User: The target is an aromatic ring hydroxylase from Candidatus Marsarchaeota.

Target sequence: MDSQALTPEKEKLKQKIIEALKNCYDPEIPINIVDLGLVYDININENNEVFLRIGLTAPGCPVGYLLEEEVIQEVSKIPEVKSVQVEIARTPAWTPDRMSEEAKRQLGLL

Starting nanobody, numbered sequentially: EVQLLESGGGEVQPGGSLRLSCAASGFSLSGYIMSWYRQAPGKQREWVSTIYIDGTIKYAESVKGRFTISRDNAKNTLYLQMSSLRAEDTAVYYCARGDITILPGGEPVFSNVWGQGTLVTVKP

Expert: All structures and binding changes here are computed predictions, not measurements.

User: The first candidate carries Y52M and F110H. The binder's Tyr52, in CDR2, hydrogen-bonds to the backbone of target Pro30 and touches Pro30, Ile31 and Gln106. Its Phe110, in CDR3, lies against target Glu28, Ile29 and Pro30. Would swapping to this candidate improve predicted binding?

Expert: No, a large setback. It cannot be placed reliably on the target. Losing either large ring near Pro30 could be responsible.

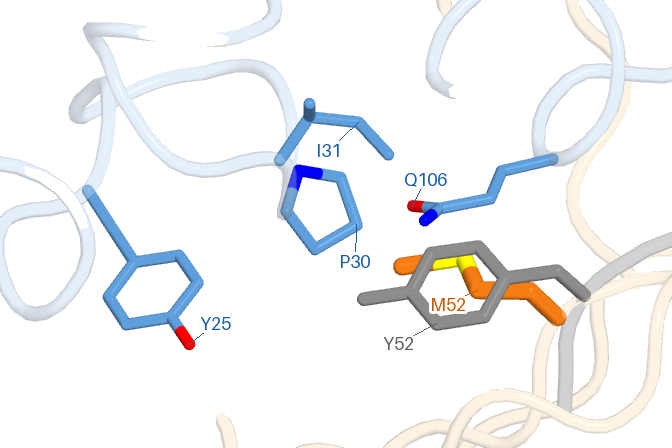
Y52M near Pro30, Ile31 and Gln106, with the old side chain gray, the new one orange and target residues blue. Here and below, any dashes link polar atoms that lie close in one sampled model; some don't hold up in repeat predictions, and the text doesn't count them.

User: Next come D54E in CDR2 and E107M and P108R in CDR3. Asp54 touches target Arg105 and Gln106, Glu107 has no steady partner, and Pro108 rests on target Trp94 and Pro96. Is the predicted effect enhancing, neutral or detrimental?

Expert: Strongly detrimental, with no dependable binding arrangement. Arginine may suit that nonpolar patch poorly, though its effect is not isolated.

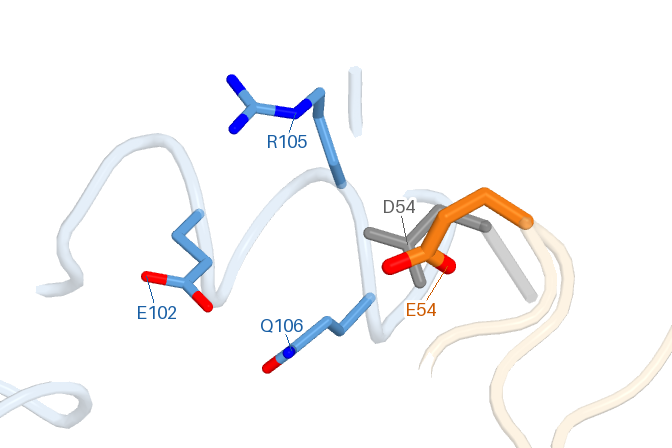
D54E, overlaid on the baseline's pose, near target Glu102, Arg105 and Gln106.

User: Consider G31D and T56Q. Gly31, in CDR1, makes no stable contact, while Thr56, in CDR2, touches target Gln106. Which label fits the prediction: beneficial, detrimental or neutral?

Expert: Beneficial, so both mutations enter the baseline. Gln56 hydrogen-bonds to Glu102 and Gln106 on a target helix, while Asp31 finds no partner. The longer reach of the amide plausibly helps, but neither mutation is tested alone. Meanwhile, binder Asp54 loses its packing and sits near the target's like-charged Glu102.

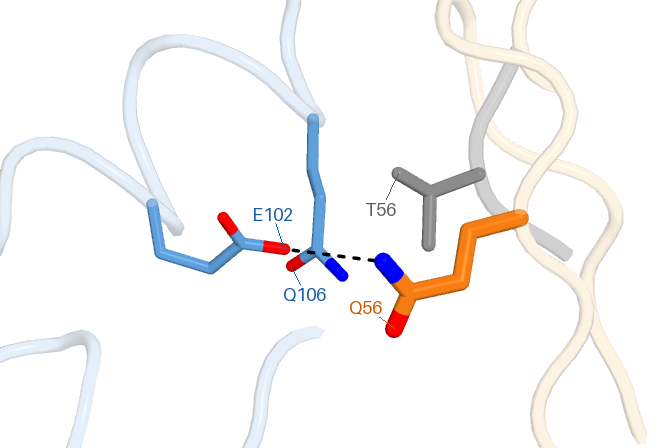
T56Q beside target Glu102 and Gln106.

User: Now T50I, Q56Y and I102L. Thr50, in CDR2, touches target Pro30, Gln56 makes those hydrogen bonds, and Ile102, in CDR3, grazes target Leu109. Do these improve modelled binding?

Expert: No, they make it much worse, and the interface becomes uncertain. Isoleucine might crowd Pro30, or tyrosine might fit poorly against the helix.

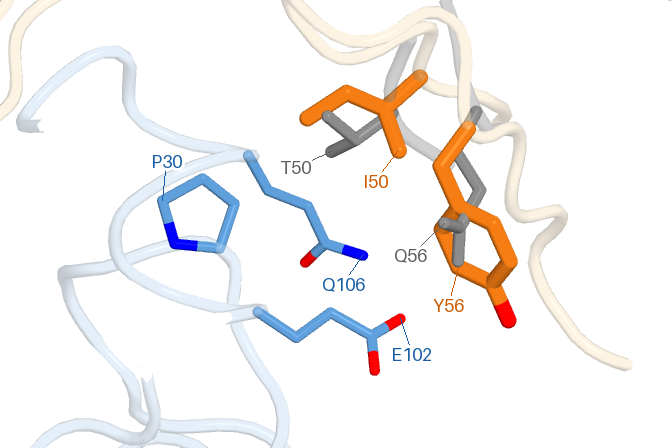
Q56Y and T50I with target Pro30, Glu102 and Gln106.

User: T50W, I53T and Q56R change Thr50 and Gln56 again, plus CDR2's Ile53, which brushes target Gln106, Leu107 and Gly108. Is predicted binding lower or higher?

Expert: Far lower, with no clear placement. Tryptophan may be too bulky beside target Pro30, although the other mutations could contribute.

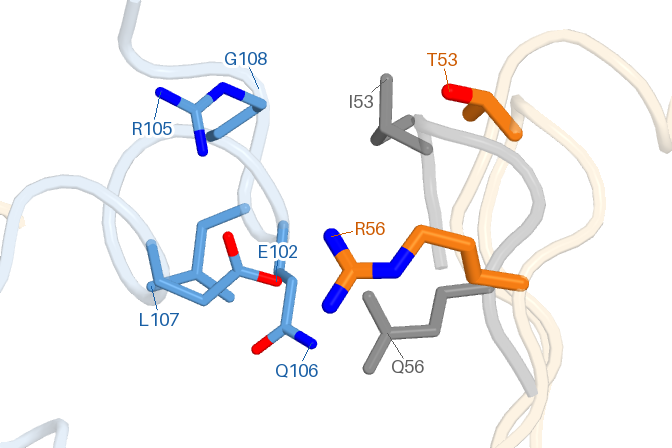
Q56R and I53T, overlaid on the baseline's pose, near target Glu102, Gln106 and Leu107.

User: What happens with Y52R alone, replacing the ring that meets target Pro30, Ile31 and Gln106?

Expert: Binding is expected to deteriorate sharply, and the new contacts are unresolved. A flexible, charged side chain is probably a poor substitute for a ring against proline and isoleucine.

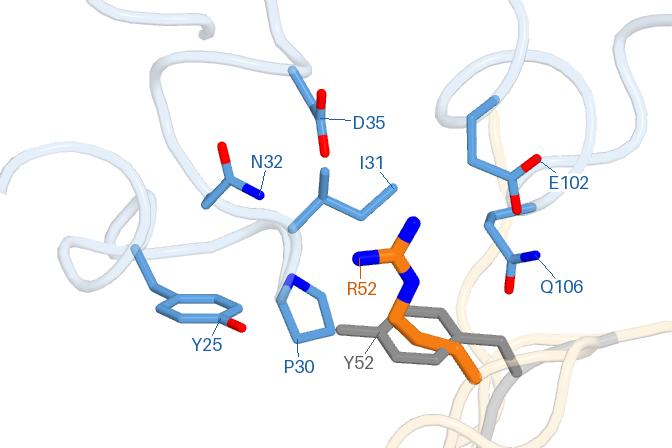
Y52R among target Tyr25, Pro30, Ile31 and Gln106.

User: Take Y52F, Q56T and G105D. Tyr52 hydrogen-bonds to target Pro30, Gln56 to target Glu102 and Gln106, and CDR3's Gly105 has no regular contact. Would this candidate improve on the baseline?

Expert: No, a major predicted setback, without a trustworthy pose. It removes both the tyrosine hydroxyl and the glutamine amide, and may restrict CDR3 by replacing a glycine. These possible costs cannot be separated.

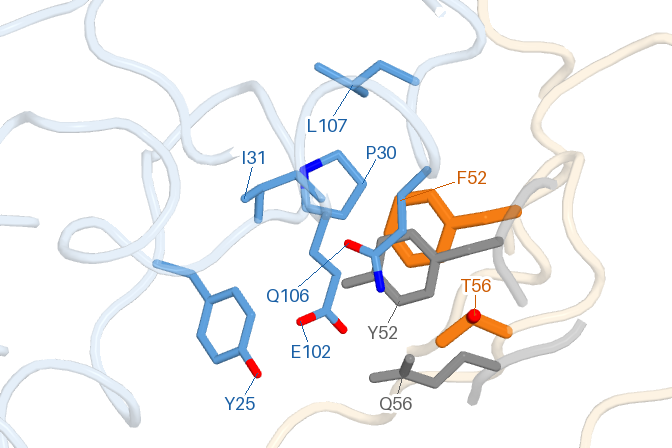
Y52F and Q56T near target Pro30, Ile31, Glu102 and Gln106.

User: T50S, Y52N and D54E alter two binder residues touching target Pro30, and the aspartate near target Glu102. How would you classify the effect on computed affinity?

Expert: Heavily detrimental, and no convincing complex emerges. Serine and asparagine probably cover Pro30 less well, while glutamate keeps the negative charge at binder position 54.

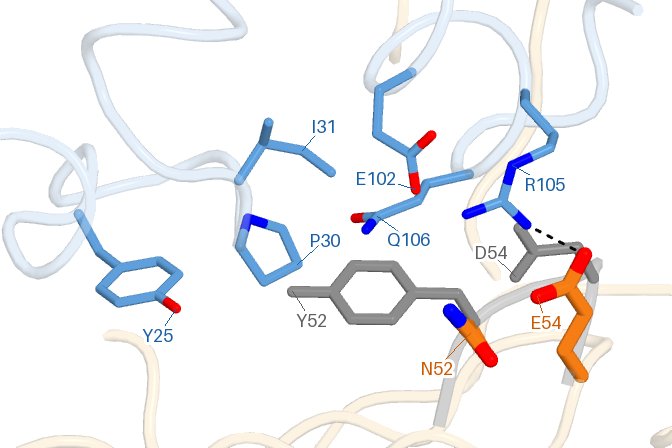
Y52N and D54E with target Pro30, Ile31, Glu102 and Gln106.

User: Next are Q56S, P108W and F110L. Gln56 bonds to the target helix, Pro108 now touches target Pro96 and Leu109, and Phe110 meets target Ile29, Pro30 and Leu107. Beneficial, detrimental or neutral?

Expert: Detrimental by a wide predicted margin, with the binder's position unsettled. Reshaping two nonpolar contacts while shortening a hydrogen-bonding side chain may spoil the fit in several places.

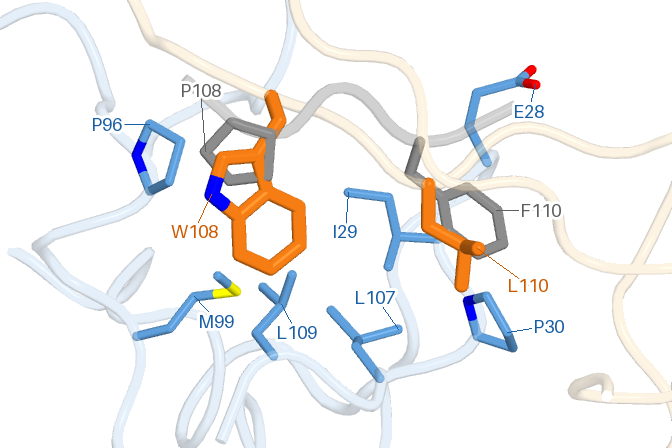
P108W and F110L, overlaid on the baseline's pose, near target Ile29, Pro30, Pro96 and Leu109.

User: Y52H and I53Y replace the ring on target Pro30 and its neighbour, which skims target Gln106, Leu107 and Gly108. Do they improve predicted binding?

Expert: No, it becomes much worse, leaving no reliable contacts to read. Histidine is smaller and more polar than tyrosine, which may matter, but either mutation could be responsible.

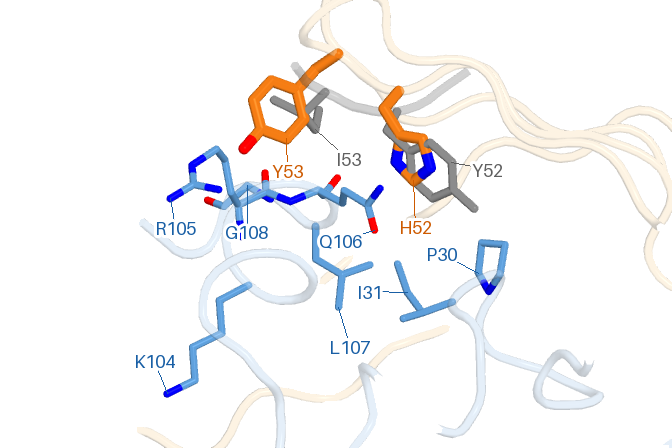
Y52H and I53Y, overlaid on the baseline's pose, near target Pro30, Gln106 and Leu107.

User: With only I53Y, at that lightly touching position, is modelled binding lower or higher?

Expert: Much lower, again without a settled pose, so this mutation is damaging even with Tyr52 intact. Isoleucine's slight contacts do not explain the size of the loss. Perhaps a rigid ring lacks room at the end of the target helix.

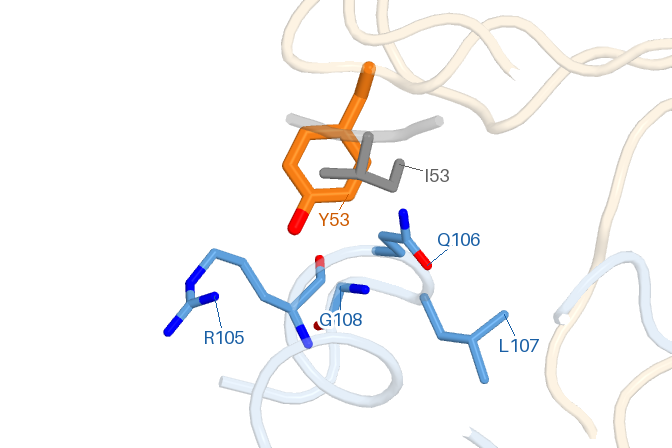
I53Y, overlaid on the baseline's pose, beside target Arg105, Gln106, Leu107 and Gly108.

User: What happens with I33A, Y52L and K58S? Ile33, in CDR1, rests on target Leu107, Tyr52 covers target Pro30 and Ile31, and CDR2's Lys58 just reaches target Tyr25 and Gln106.

Expert: Predicted binding deteriorates greatly, and the geometry is uncertain. All three side chains shrink, plausibly leaving the target's nonpolar surface less well covered.

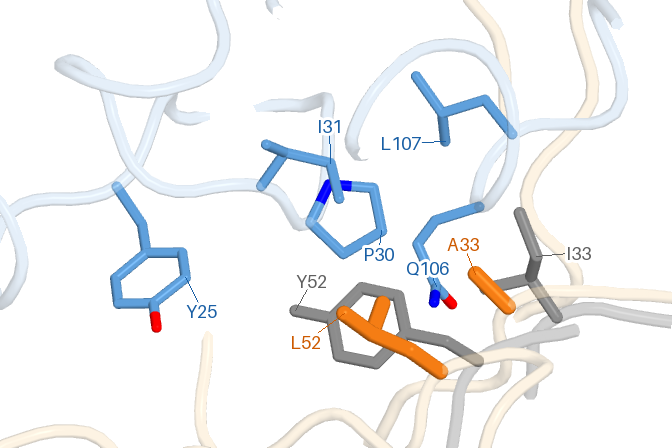
Y52L and I33A with target Pro30, Ile31, Gln106 and Leu107.

User: D54A removes the charge near target Glu102, and F110I replaces the ring against target Ile29, Pro30 and Leu107. Would this pair improve on the baseline?

Expert: No, the model gives a severe setback and no firm placement. Any relief of charge repulsion may be outweighed by losing the broad ring, though neither effect is isolated.

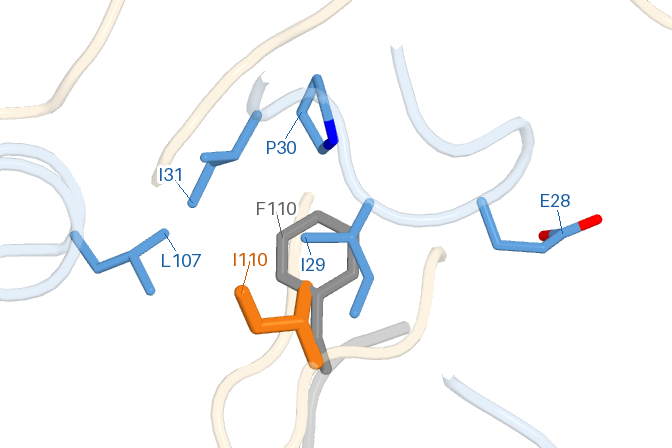
F110I beside target Ile29, Pro30 and Leu107.

User: G98F changes a CDR3 glycine with no lasting target contact. Is its effect on predicted affinity enhancing, neutral or detrimental?

Expert: Strongly enhancing, and it joins the baseline. Phe98 settles against target Ile29, Pro30 and Leu107, probably filling a hydrophobic space between loop and helix that glycine leaves empty. Its neighbours adjust: binder Phe110 gains target Pro96 and Leu109, while binder Trp47 and Tyr52 lose their packing against Pro30, and Tyr52 also leaves target Ile31.

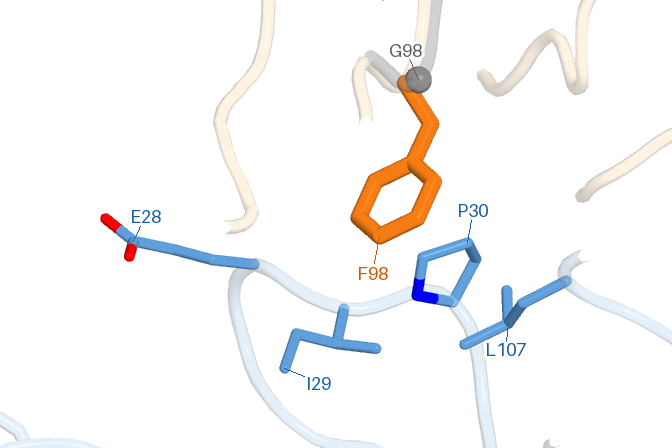
G98F among target Glu28, Ile29, Pro30 and Leu107.

User: Now Q56T and E107F. In this baseline, Gln56 only grazes target Gln106, and Glu107 brushes target Pro96. Which label applies?

Expert: Neutral in the prediction, so neither is kept. Phe107 lies against target Pro96 and framework Tyr37 gains target Glu28, but Thr56 has no steady partner and Phe110 loses target Pro96 and Leu109. The gains and losses may cancel.

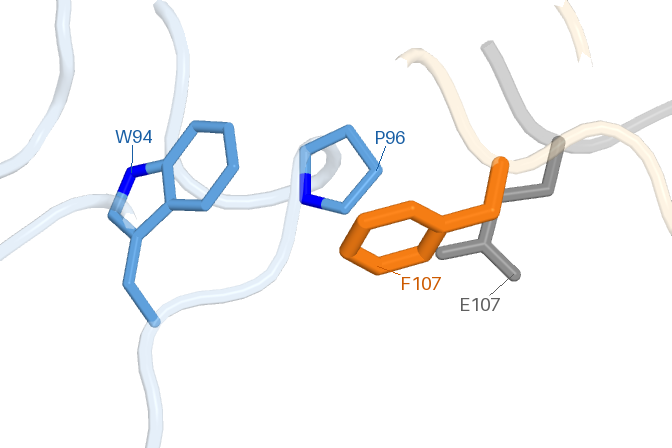
E107F beside target Trp94 and Pro96.

User: Do T50Y, Q56T and F98R improve binding? Thr50 touches target Pro30, Gln56 skims target Gln106, and Phe98 meets target Ile29, Pro30 and Leu107.

Expert: No, predicted binding is far worse, with no credible pose. Arginine would bring a charge into a hydrophobic site, and tyrosine could crowd Pro30, so there are at least two plausible causes.

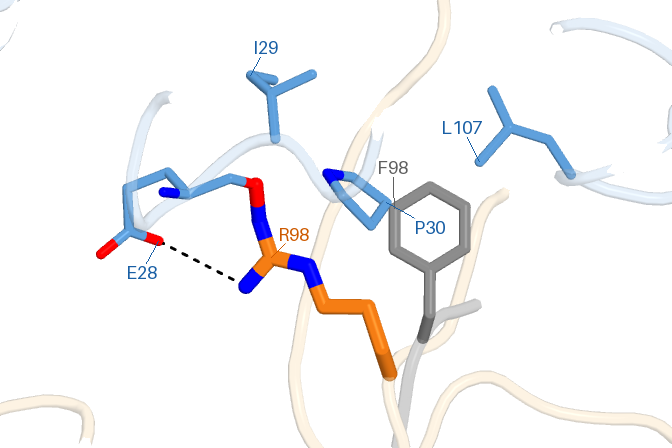
F98R with target Glu28, Ile29, Pro30 and Leu107.

User: Consider Y52F, I53K and E107F. Tyr52 hydrogen-bonds to the target's Pro30 backbone and touches Gln106, Ile53 now lacks a stable contact, and Glu107 brushes target Pro96. Is computed binding lower or higher?

Expert: Higher, and all three enter the baseline. Phe52 gives up the hydrogen bond but contacts target Ile31 and Gln106, Phe107 lies on target Trp94 and Pro96, and Lys53 has no steady partner. In the framework, Tyr37 gains target Pro27 and Glu28, and Trp47 regains Pro30, although binder Ile100 and Phe110 lose target Leu109.

Better aromatic packing is a reasonable explanation, but no single mutation can take the credit. Y52F and E107F both appear in earlier candidates that are not kept, so their surroundings seem to matter.

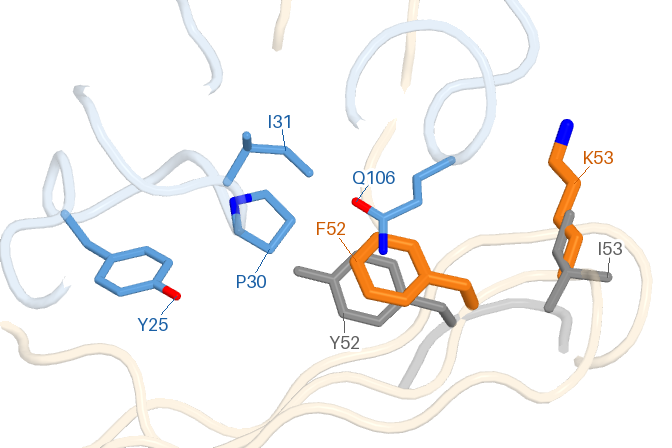
Y52F and I53K near target Tyr25, Pro30, Ile31 and Gln106.

User: What happens when the binder carries F98L, replacing the ring against target Ile29, Pro30 and Leu107?

Expert: Binding is predicted to deteriorate, so Phe98 stays. Leu98 makes only glancing contact with target Glu28, Pro30 and Leu107, and binder Tyr37 loses target Pro27. Being hydrophobic is apparently not enough here: the site seems to favor the size and flat shape of phenylalanine.

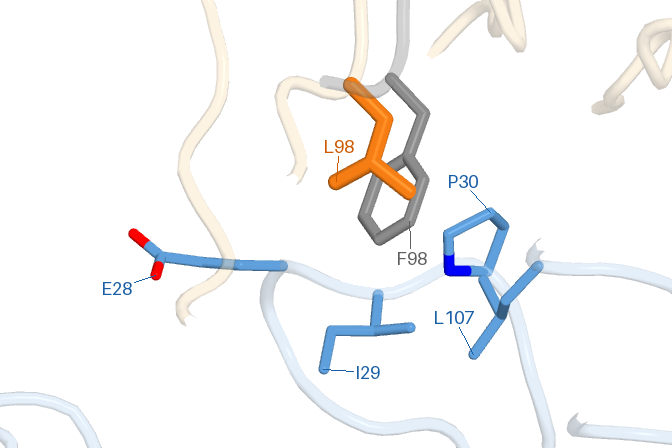
F98L among target Glu28, Ile29, Pro30 and Leu107.

User: T50I and F107W change Thr50, against target Pro30, and Phe107, against target Trp94 and Pro96. Would swapping the baseline for this candidate help?

Expert: No, it is a large predicted setback. Ile50 still touches Pro30, and Trp107 keeps both partners while adding target Thr95, but binder Tyr37 loses target Pro27 and Glu28. The mutated residues' own contacts do not explain the drop. Extra bulk at either site may shift the framework away from the target loop.

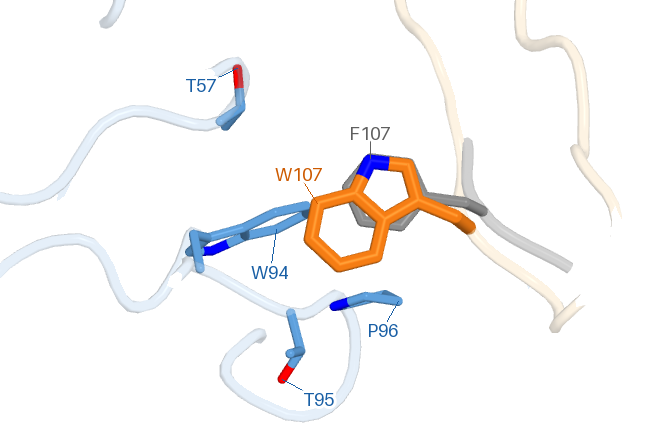
F107W beside target Trp94, Thr95 and Pro96.

User: Which design is best overall, and what does this target want from a binder?

Expert: The best carries G31D, Y52F, I53K, T56Q, G98F and E107F. It has a confidently modelled interface and is predicted to bind far better than the starting nanobody.

Final sequence: EVQLLESGGGEVQPGGSLRLSCAASGFSLSDYIMSWYRQAPGKQREWVSTIFKDGQIKYAESVKGRFTISRDNAKNTLYLQMSSLRAEDTAVYYCARFDITILPGGFPVFSNVWGQGTLVTVKP

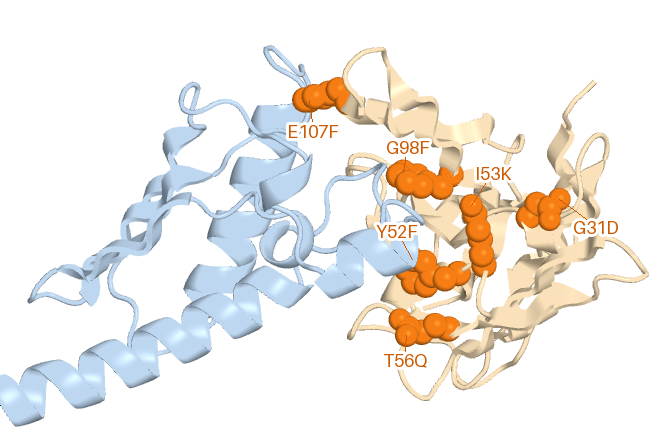
The final complex, with the target pale blue, the binder pale orange and side chains that differ from the start as orange spheres.

The predictions favor hydrophobic cover over the target's Ile29, Pro30 and Leu107. The clearest evidence is at binder position 98, where phenylalanine outperforms both glycine and leucine. The binder's Ile33, Trp47, Ile100 and Phe110 share that surface, with a compact Thr50 against Pro30. Position 52 does best with tyrosine or phenylalanine near target Ile31 and Gln106, and the hydroxyl is dispensable in the final setting. A second nonpolar patch, target Trp94 and Pro96, takes the binder's Phe107 and Pro108.

Polar contacts surround this core. Binder Gln56 hydrogen-bonds to target Gln106, Lys58 forms a salt bridge with target Glu102, and Tyr37 and Asn112 bond to the target backbone at Ile29 and Glu28, respectively.

The predictions argue directly against arginine at binder position 52, tyrosine at 53 and leucine at 98. They also discourage replacing Thr50, Pro108 or Phe110, or putting a charge at 98, though that evidence comes only from combined mutations.